# Mutating a minibinder against a Vibrio GFA family protein

The target, a GFA family protein from Vibrio (possibly one domain of it): MYCLLFVGYTSVLINKEELNLKGNCLCGEVSFELSGELPAIYQCHCSLCRKISGSSSNSALIVKASSFKWRSGEHQIRSFSTSSGFKSEFCCQCGCPVPNISSSGDSYWVPAGLLSEPVETKVSAHVYVGSRASWDVGFINDGIPQFDTMPTKKDWLKICG

The starting 63-residue minibinder: QLLGRYSDEELSAAFARLFQDPEMQRKMRAYMADDDAVVPFTDEEGHAMFNFMMENGLFYRRR

Computed backbone of the complex, before any changes:
């Protein structure tokens, strides 16, 4: 039996979409929202991720498509590909990496830096630390699990949840 | 779209065309065969494998 529901006060009902976490590219043309509990963020330190992000690592989430909704600017998204099969999607106005859907339609890859603060999830894994930049020493002792190269499939399921 | 959703036969063909390196093919097969496999994909190989997993919905268990 639950007897604490109304301790002298009743909350106003709030539209669930207003509680969704929002994200946008730098110029705001591409925007989206995420619903529900977020999976953890992983950081990839491989050389390709360092180049495409222009930074120490690429920080991202892999979310179920059912948790993702575009708000605007999907038509502003362009793709870059290399002969080795590397593919990146970005906003054509500002160059910002943006979410992209798998061709199966099941998942979105989401750059973590586009999410509006505060964000309730955290980094849970560093992958490809064997390829880290020599100047990037801050994460070495942060206590977060590190993978020298590609995590196992089992580890990925644990990271993505 | 090279890495879109495929039948088993189409996956084999896309696998061969996309990754013509026999060593990469062996690594991918080993990785796919065993959820606990540790396979030392290089940076480029790892990104290709990551994209393959994204395109085939392999980051989540399905019901």
């Amino acid at each position: 039996m639950y007897c604490l529901l109304f301790v002298g006060y009743t909350s106003v009902l709030i539209n669930k979409e207003e509680l969704n976490l929002k994200g946008n590219c730098l110029c705001g043309e591409v925007s989206f929202e995420l619903s529900g509990e977020l999976p953890a963020i992983y950081q990839c330190h491989c050389s390709l991720c360092r180049k495409i992000s222009g930074s120490s690592s690429n920080s991202a989430l892999i979310v179920k498509a059912s948790s993702f909704k575009w708000r605007s600017g999907e038509h502003q998204i362009r793709s870059f590909s290399t002969s080795s099969g590397f593919k990146s999607e970005f906003c054509c106005q500002c160059g910002c990496p943006v979410p992209n859907i798998s061709s199966s339609g099941d998942s979105y890859w989401v750059p973590a830096g586009l999410l509006s603060e505060p964000v309730e999830t955290k980094v849970s894994a560093h992958v490809y630390v064997g390829s880290r930049a020599s100047w990037d020493v801050g994460f070495i002792n942060d206590g977060i699990p590190q993978f020298d190269t590609m995590p196992t499939k089992k580890d990925w399921l644990k990271i993505c949840g | 779209q090279l890495l879109g959703r495929y039948s088993d036969e189409e996956l084999s063909a896309a696998f061969a065309r996309l990754f013509q390196d026999p060593e990469m093919q062996r690594k991918m097969r080993a990785y796919m065969a065993d959820d606990d496999a540790v396979v030392p994909f290089t940076d480029e190989e790892g990104h290709a494998m990551f994209n393959f997993m994204m395109e085939n919905g392999l980051f989540y268990r399905r019901r």

The binder's third helix lies across the site, placing Phe50 against target Tyr42, Ile62, Trp109 and Trp156. Helix 2 and the following loop meet target Met150 to Lys154, while the binder's tail reaches target Ile62 and Asp106. Below, residues are the binder's unless marked as the target's.

However plausible, all structures and binding effects here are computed, not measured. Each variant is built on the running best, initially the starting design, and compared with it.

## p.Asp36Glu, p.Phe50Tyr and p.Asn51Phe

This variant is predicted to bind far worse. Glu36 keeps the salt bridge to target Lys154. Tyr50 hydrogen-bonds to target Tyr42 and Trp109 but loses target Trp156, while Phe51 trades a hydrogen bond to target Gly85 for packing on target Phe86 and Lys87. A hydroxyl may fit poorly in the hydrophobic pocket, though no mutation is tested alone.

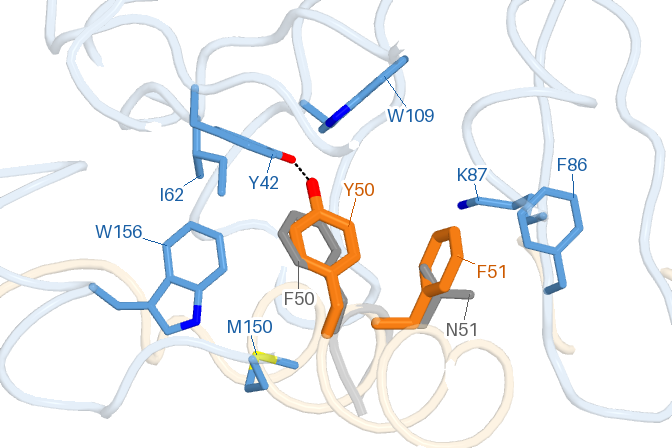
p.Phe50Tyr and p.Asn51Phe near target Tyr42, Phe86 and Trp109, with old side chains gray, new ones orange and target residues blue. Only one of the repeated predictions is pictured each time, with dashes for its possible hydrogen bonds; the discussion ignores those that don't recur across predictions.

## p.Asp36Ser and p.Val38Asn

Predicted binding is essentially unchanged. Ser36 gives up the salt bridge to target Lys154, and loop position 38 only grazes the target with either side chain. That charge pair seems dispensable.

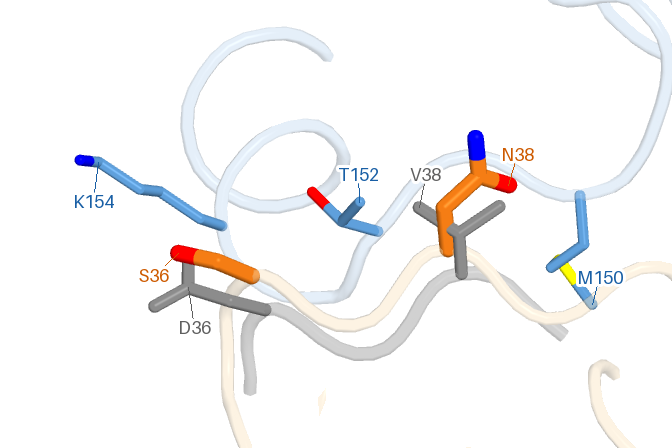
p.Asp36Ser and p.Val38Asn beside target Met150, Thr152 and Lys154.

## p.Asp35Ser and p.Tyr60Met

The pair makes little difference to predicted binding. Ser35 loses the salt bridge to target Lys153 but retains a backbone hydrogen bond to target Lys154. In the tail, Met60 still packs on target Ile62 and Lys64, perhaps offsetting tyrosine's lost hydrogen bond.

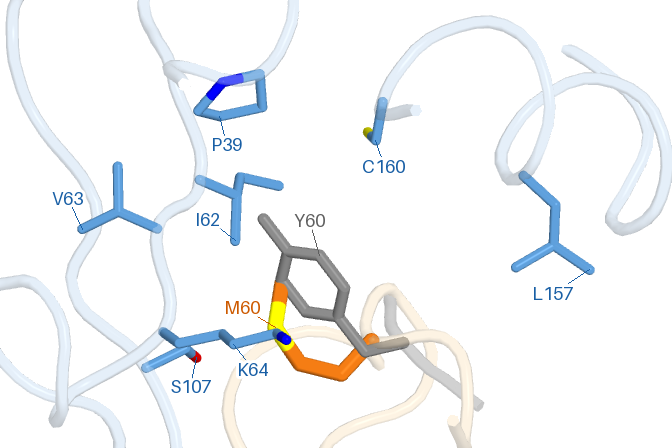
p.Tyr60Met near target Ile62, Lys64 and Ser107.

## p.Gln1Ile, p.Met32His and p.Asp43Tyr

Predicted binding is weaker. Position 1 makes no lasting contact, and His32 loses a backbone hydrogen bond to target Lys153. In helix 3, Asp43 bonds to target Ser47 and Ser131, whereas Tyr43 keeps only the latter. A compact carboxylate probably suits these hydrogen-bond donors better than a ring.

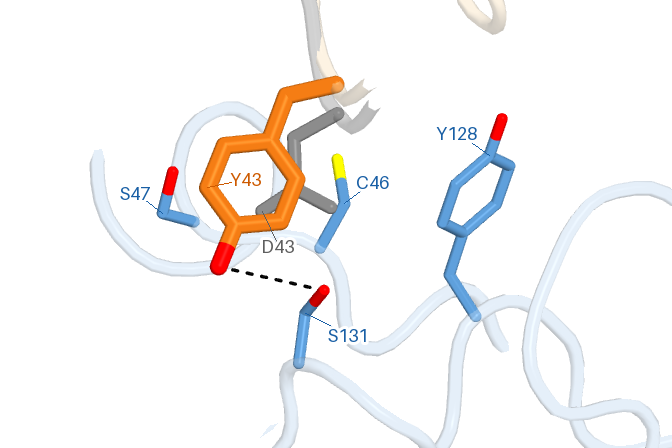
p.Asp43Tyr near target Cys46, Ser47 and Ser131.

## p.Phe41Trp, p.Glu44Leu and p.Glu55Ser

This combination is predicted to bind far worse, and its placement is unreliable. The original residues touch target Met150, Leu48 and Ser103, respectively. Without a trustworthy structure, the loss cannot be traced to any of them.

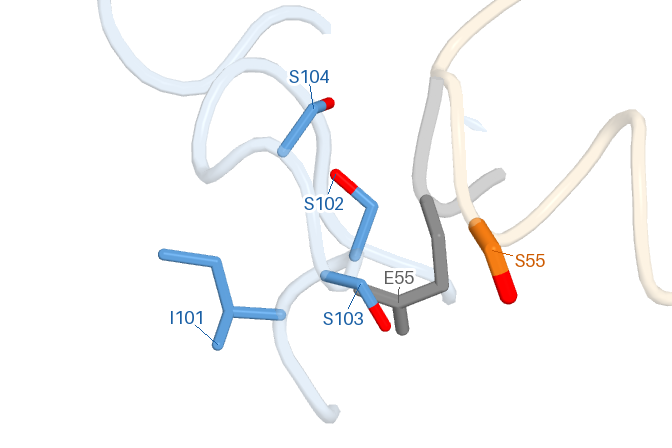
p.Glu55Ser near target Ser102, Ser103 and Ser104.

## p.Phe50Trp and p.Met53Phe

Predicted binding is much weaker. Trp50 keeps phenylalanine's pocket partners, and Phe53 loses methionine's glancing contacts. Tyr31 also loses a backbone bond to target Lys153. Crowding is possible, but the contacts hardly explain so large a drop.

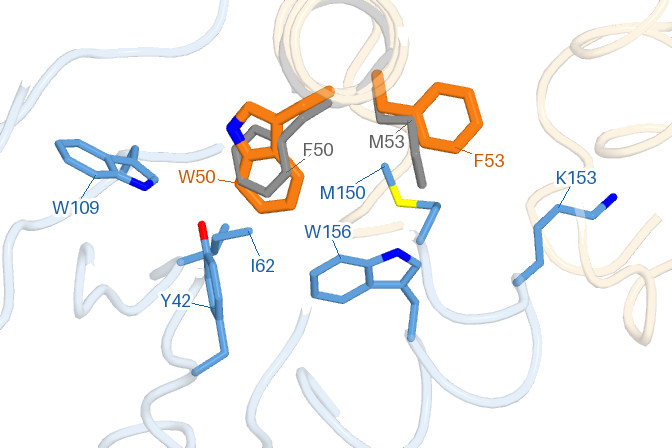
p.Phe50Trp and p.Met53Phe near target Tyr42, Trp109 and Trp156.

## p.Met54Phe, p.Glu55Asp and p.Tyr60Asp

This variant is predicted to bind better and becomes the running best. In helix 3, Met54 packs on target Ile62 and Trp109; Phe54 adds target Ile101, Ser102, Ser107 and Tyr108. Asp55 preserves the hydrogen bonds to target Ser103.

Asp60 bonds to target Ser107 but sits near the like charge of target Asp106, which loses its salt bridge with Arg62. Fuller packing by the ring plausibly outweighs this, although all three mutations arrive together.

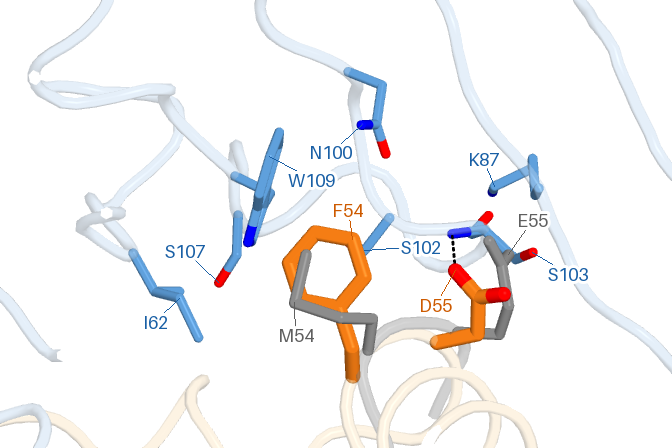
p.Met54Phe and p.Glu55Asp near target Ile62, Ser103 and Trp109.

## p.Asp35Glu and p.Phe54Arg

Predicted binding weakens. Glu35 keeps its backbone bonds but loses the salt bridge to target Lys153. Arg54 hydrogen-bonds to target Asn100 while abandoning target Ile62 and Trp109, and Phe50 and Phe59 shed contacts too. A charged, flexible chain seems a poor substitute for the ring.

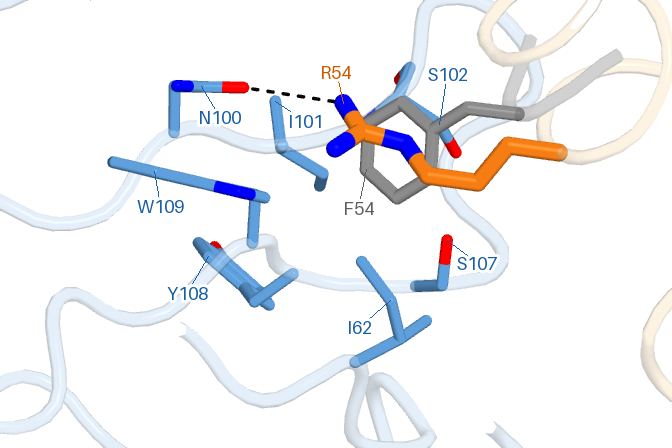
p.Phe54Arg near target Ile62, Asn100 and Trp109.

## p.Asp35Asn and p.Phe59Leu

The pair is predicted to bind far worse, with no dependable arrangement on the target. Asn35 removes a charge beside target Lys153, and Leu59 removes a ring from target Ile62, Trp156 and Cys160. Since serine is tolerated at 35, the lost ring is the likelier cause.

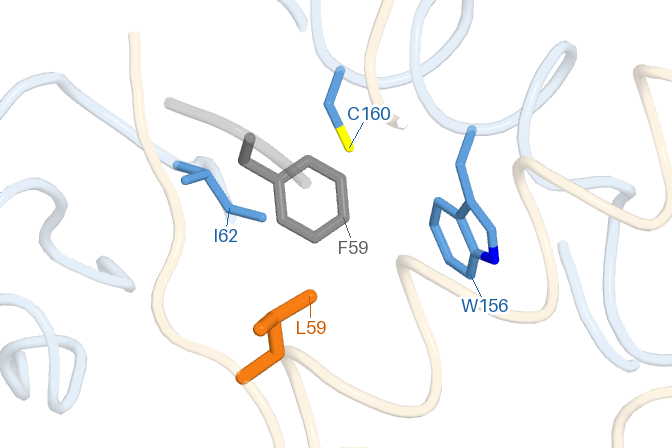
p.Phe59Leu, with the variant laid onto the earlier design's pose, near target Ile62, Trp156 and Cys160.

## p.Gln20Ala, p.Leu58Phe and p.Arg61Asp

Predicted binding stays about level. Just past helix 3, Leu58 packs on target Leu157, and Phe58 also reaches target Lys153 and Trp156. Position 20 remains out of contact, while Asp61 loses arginine's light touch on target Leu157. The extra packing brings no net gain here.

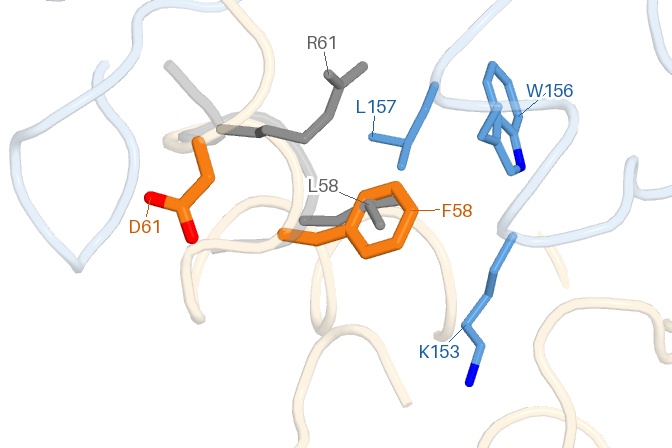
p.Leu58Phe and p.Arg61Asp near target Lys153, Trp156 and Leu157.

## p.Thr42Ser, p.Phe54His and p.Asp55Asn

This variant is predicted to bind worse. Ser42 keeps the backbone bond to target Tyr128, and Asn55 still bonds to target Ser103. His54 gains a hydrogen bond to target Ser107 but loses target Ile62 and Ile101, suggesting that a smaller, polar ring fills this space less well.

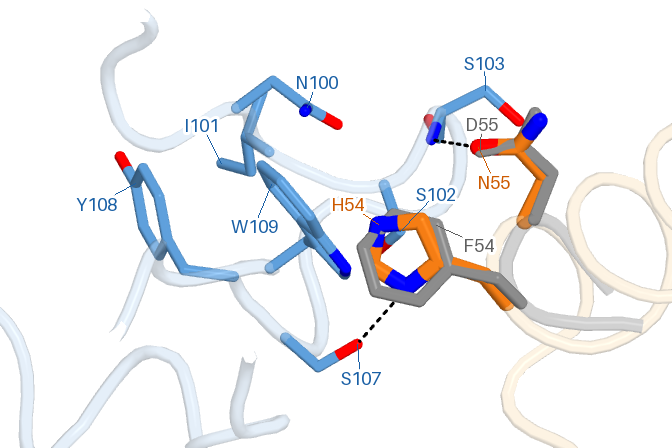
p.Phe54His and p.Asp55Asn near target Ile101, Ser103 and Ser107.

## p.Phe19Leu, p.Met49Ala and p.Asn51Ser

Little changes in predicted binding. Leu19 loses a faint contact with target Ser84, Ala49 gives up most packing on target Met150, and Ser51 drops the bond to target Gly85. These contacts appear secondary.

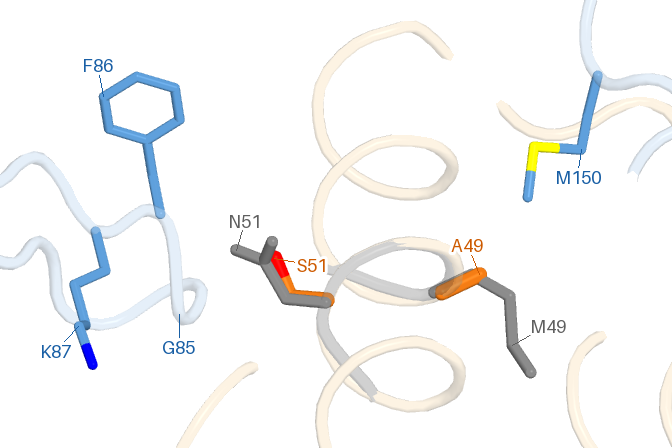
p.Asn51Ser and p.Met49Ala near target Gly85, Phe86 and Met150.

## p.Tyr31Val, p.Ala37Gly and p.Met53Leu

Weaker binding is predicted. In helix 2, Tyr31 spans target Met150 to Lys153 and bonds to the backbone of target Pro151; Val31 packs only on target Thr152, though it keeps a backbone bond to target Lys153. Gly37 makes no lasting contact, and Leu53 no longer packs on that lysine. Valine probably lacks the reach to hold this stretch.

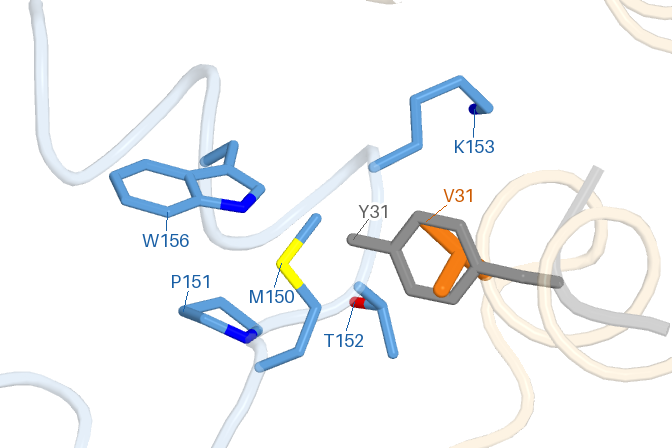
p.Tyr31Val beside target Met150, Pro151, Thr152 and Lys153.

## p.Lys27Arg, p.Phe54Pro and p.Leu58Gly

Predicted binding falls sharply, and the binder's position is uncertain. Lys27 has no lasting contact to lose, but Phe54 and Leu58 both pack on the target. Proline may distort helix 3, while glycine leaves no side chain for target Leu157.

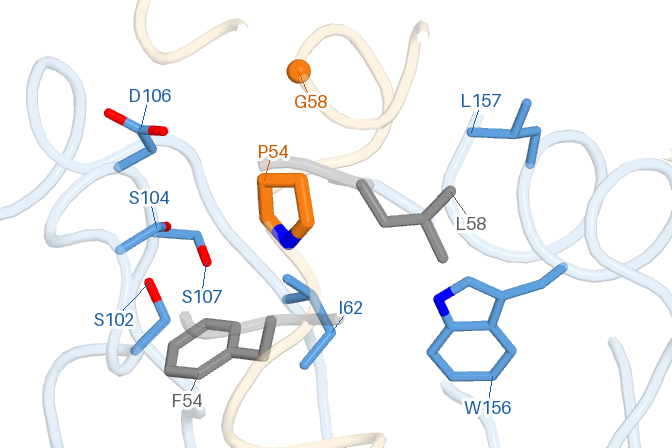
p.Phe54Pro and p.Leu58Gly near target Ile62, Trp156 and Leu157.

## p.Asp36Leu, p.Phe41Ile and p.Met53Gln

The variant is predicted to bind much worse. Leu36 loses the salt bridge to target Lys154, and Gln53 only brushes the target. Loop residue Ile41 loses both the packing on target Met150 and the backbone bond to target Tyr128. As Ser36 loses the same salt bridge harmlessly, positions 41 and 53 are stronger suspects.

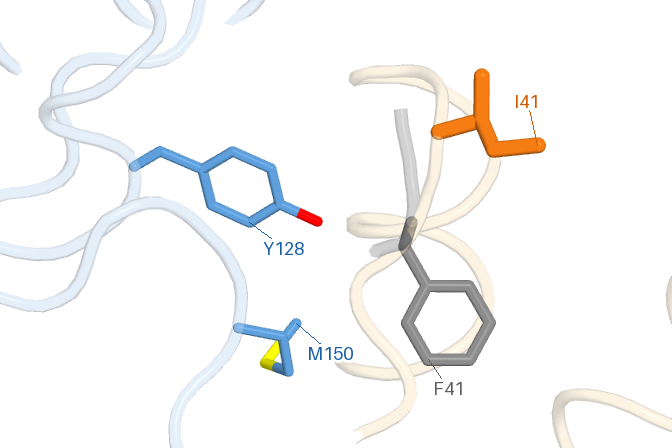
p.Phe41Ile near target Tyr128 and Met150.

## p.Leu2Ala, p.Asp35Glu and p.Arg61Lys

Predicted binding holds steady. Position 2 stays out of contact, and Lys61 grazes target Leu157 as arginine does. Glu35 again keeps its backbone bonds without the salt bridge, which points to Arg54 as the problem in their earlier pairing.

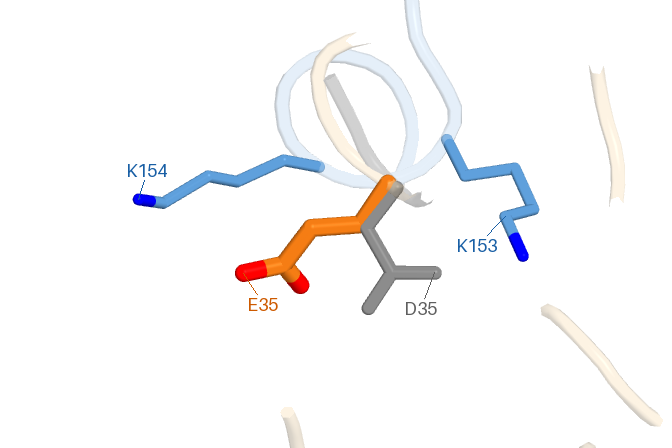
p.Asp35Glu beside target Lys153 and Lys154.

## p.Thr42Ser and p.Leu58Phe

Predicted binding is stronger, making this the running best. Ser42 preserves the backbone bond to target Tyr128, and Phe58 extends packing from target Leu157 to target Lys153 and Trp156. The broader hydrophobic contact is a plausible cause. However, Phe58 brings no gain alongside Ala20 and Asp61, so either those mask a benefit or Ser42 contributes.

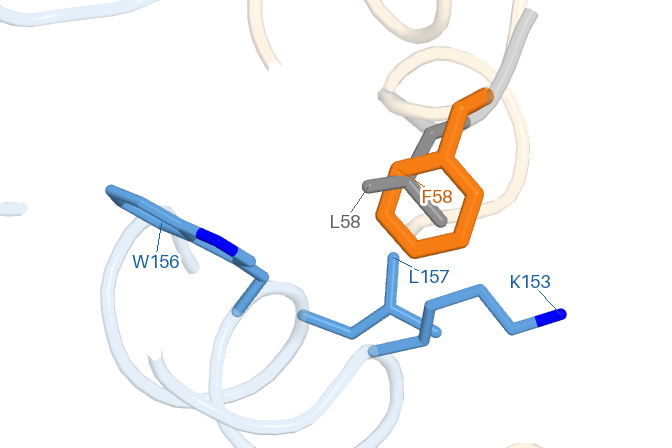
p.Leu58Phe against target Lys153, Trp156 and Leu157.

## p.Leu18Arg, p.His47Gln and p.Phe50His

This combination is predicted to bind worse. Arg18 loses faint contacts with target Ser83 and Ser84, while Gln47 retains packing on target Leu48 and Phe86. His50 keeps only target Trp156 among its pocket partners, probably because it is smaller and more polar than phenylalanine.

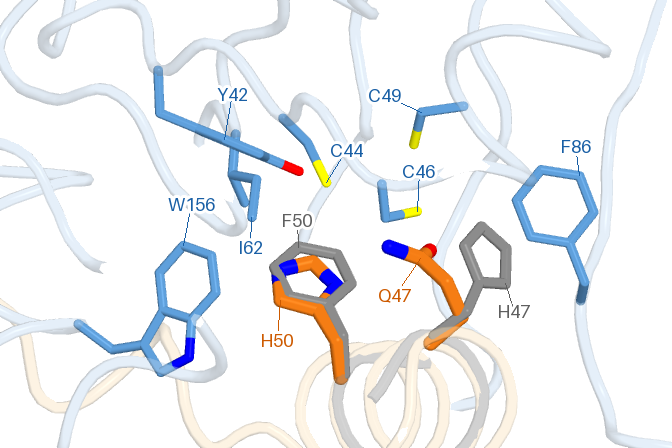
p.His47Gln and p.Phe50His near target Tyr42, Phe86 and Trp156.

## The resulting design

The best design overall carries p.Thr42Ser, p.Met54Phe, p.Glu55Asp, p.Leu58Phe and p.Tyr60Asp. It is predicted to bind better than the starting design, with a confidently modelled interface.

Its sequence: QLLGRYSDEELSAAFARLFQDPEMQRKMRAYMADDDAVVPFSDEEGHAMFNFMFDNGFFDRRR

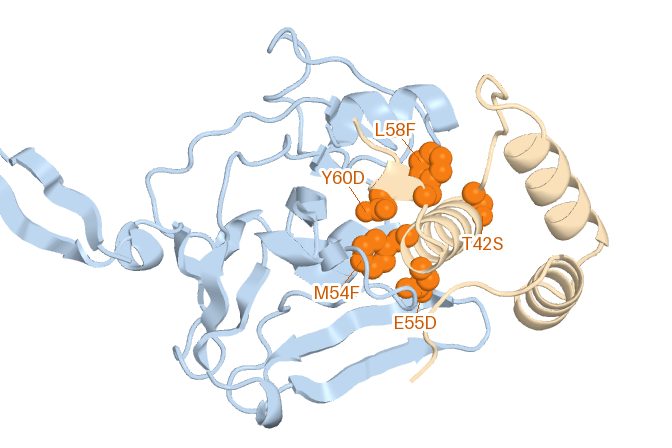
The final complex, with the target pale blue, the binder pale orange and side chains that differ from the start as orange spheres.

## What this target wants

The predictions favor phenylalanines at 50, 54 and 59, covering the hydrophobic surface around target Ile62, Trp109 and Trp156, and probably another at 58 against target Leu157. Around this core, they favor Tyr31 along target Met150 to Lys153, Phe41 on target Met150, Met53 beside target Lys153, and aspartates at 43 and 55 to hydrogen-bond with target serines.

The salt bridges from 35 and 36 look optional, and positions 49 and 51 tolerate small residues. The predictions argue against polar, charged or helix-breaking residues at 54, against tyrosine, tryptophan or histidine at 50, and against shrinking the rings at 31, 41 and 59. Because every variant combines mutations, each of these preferences remains an inference.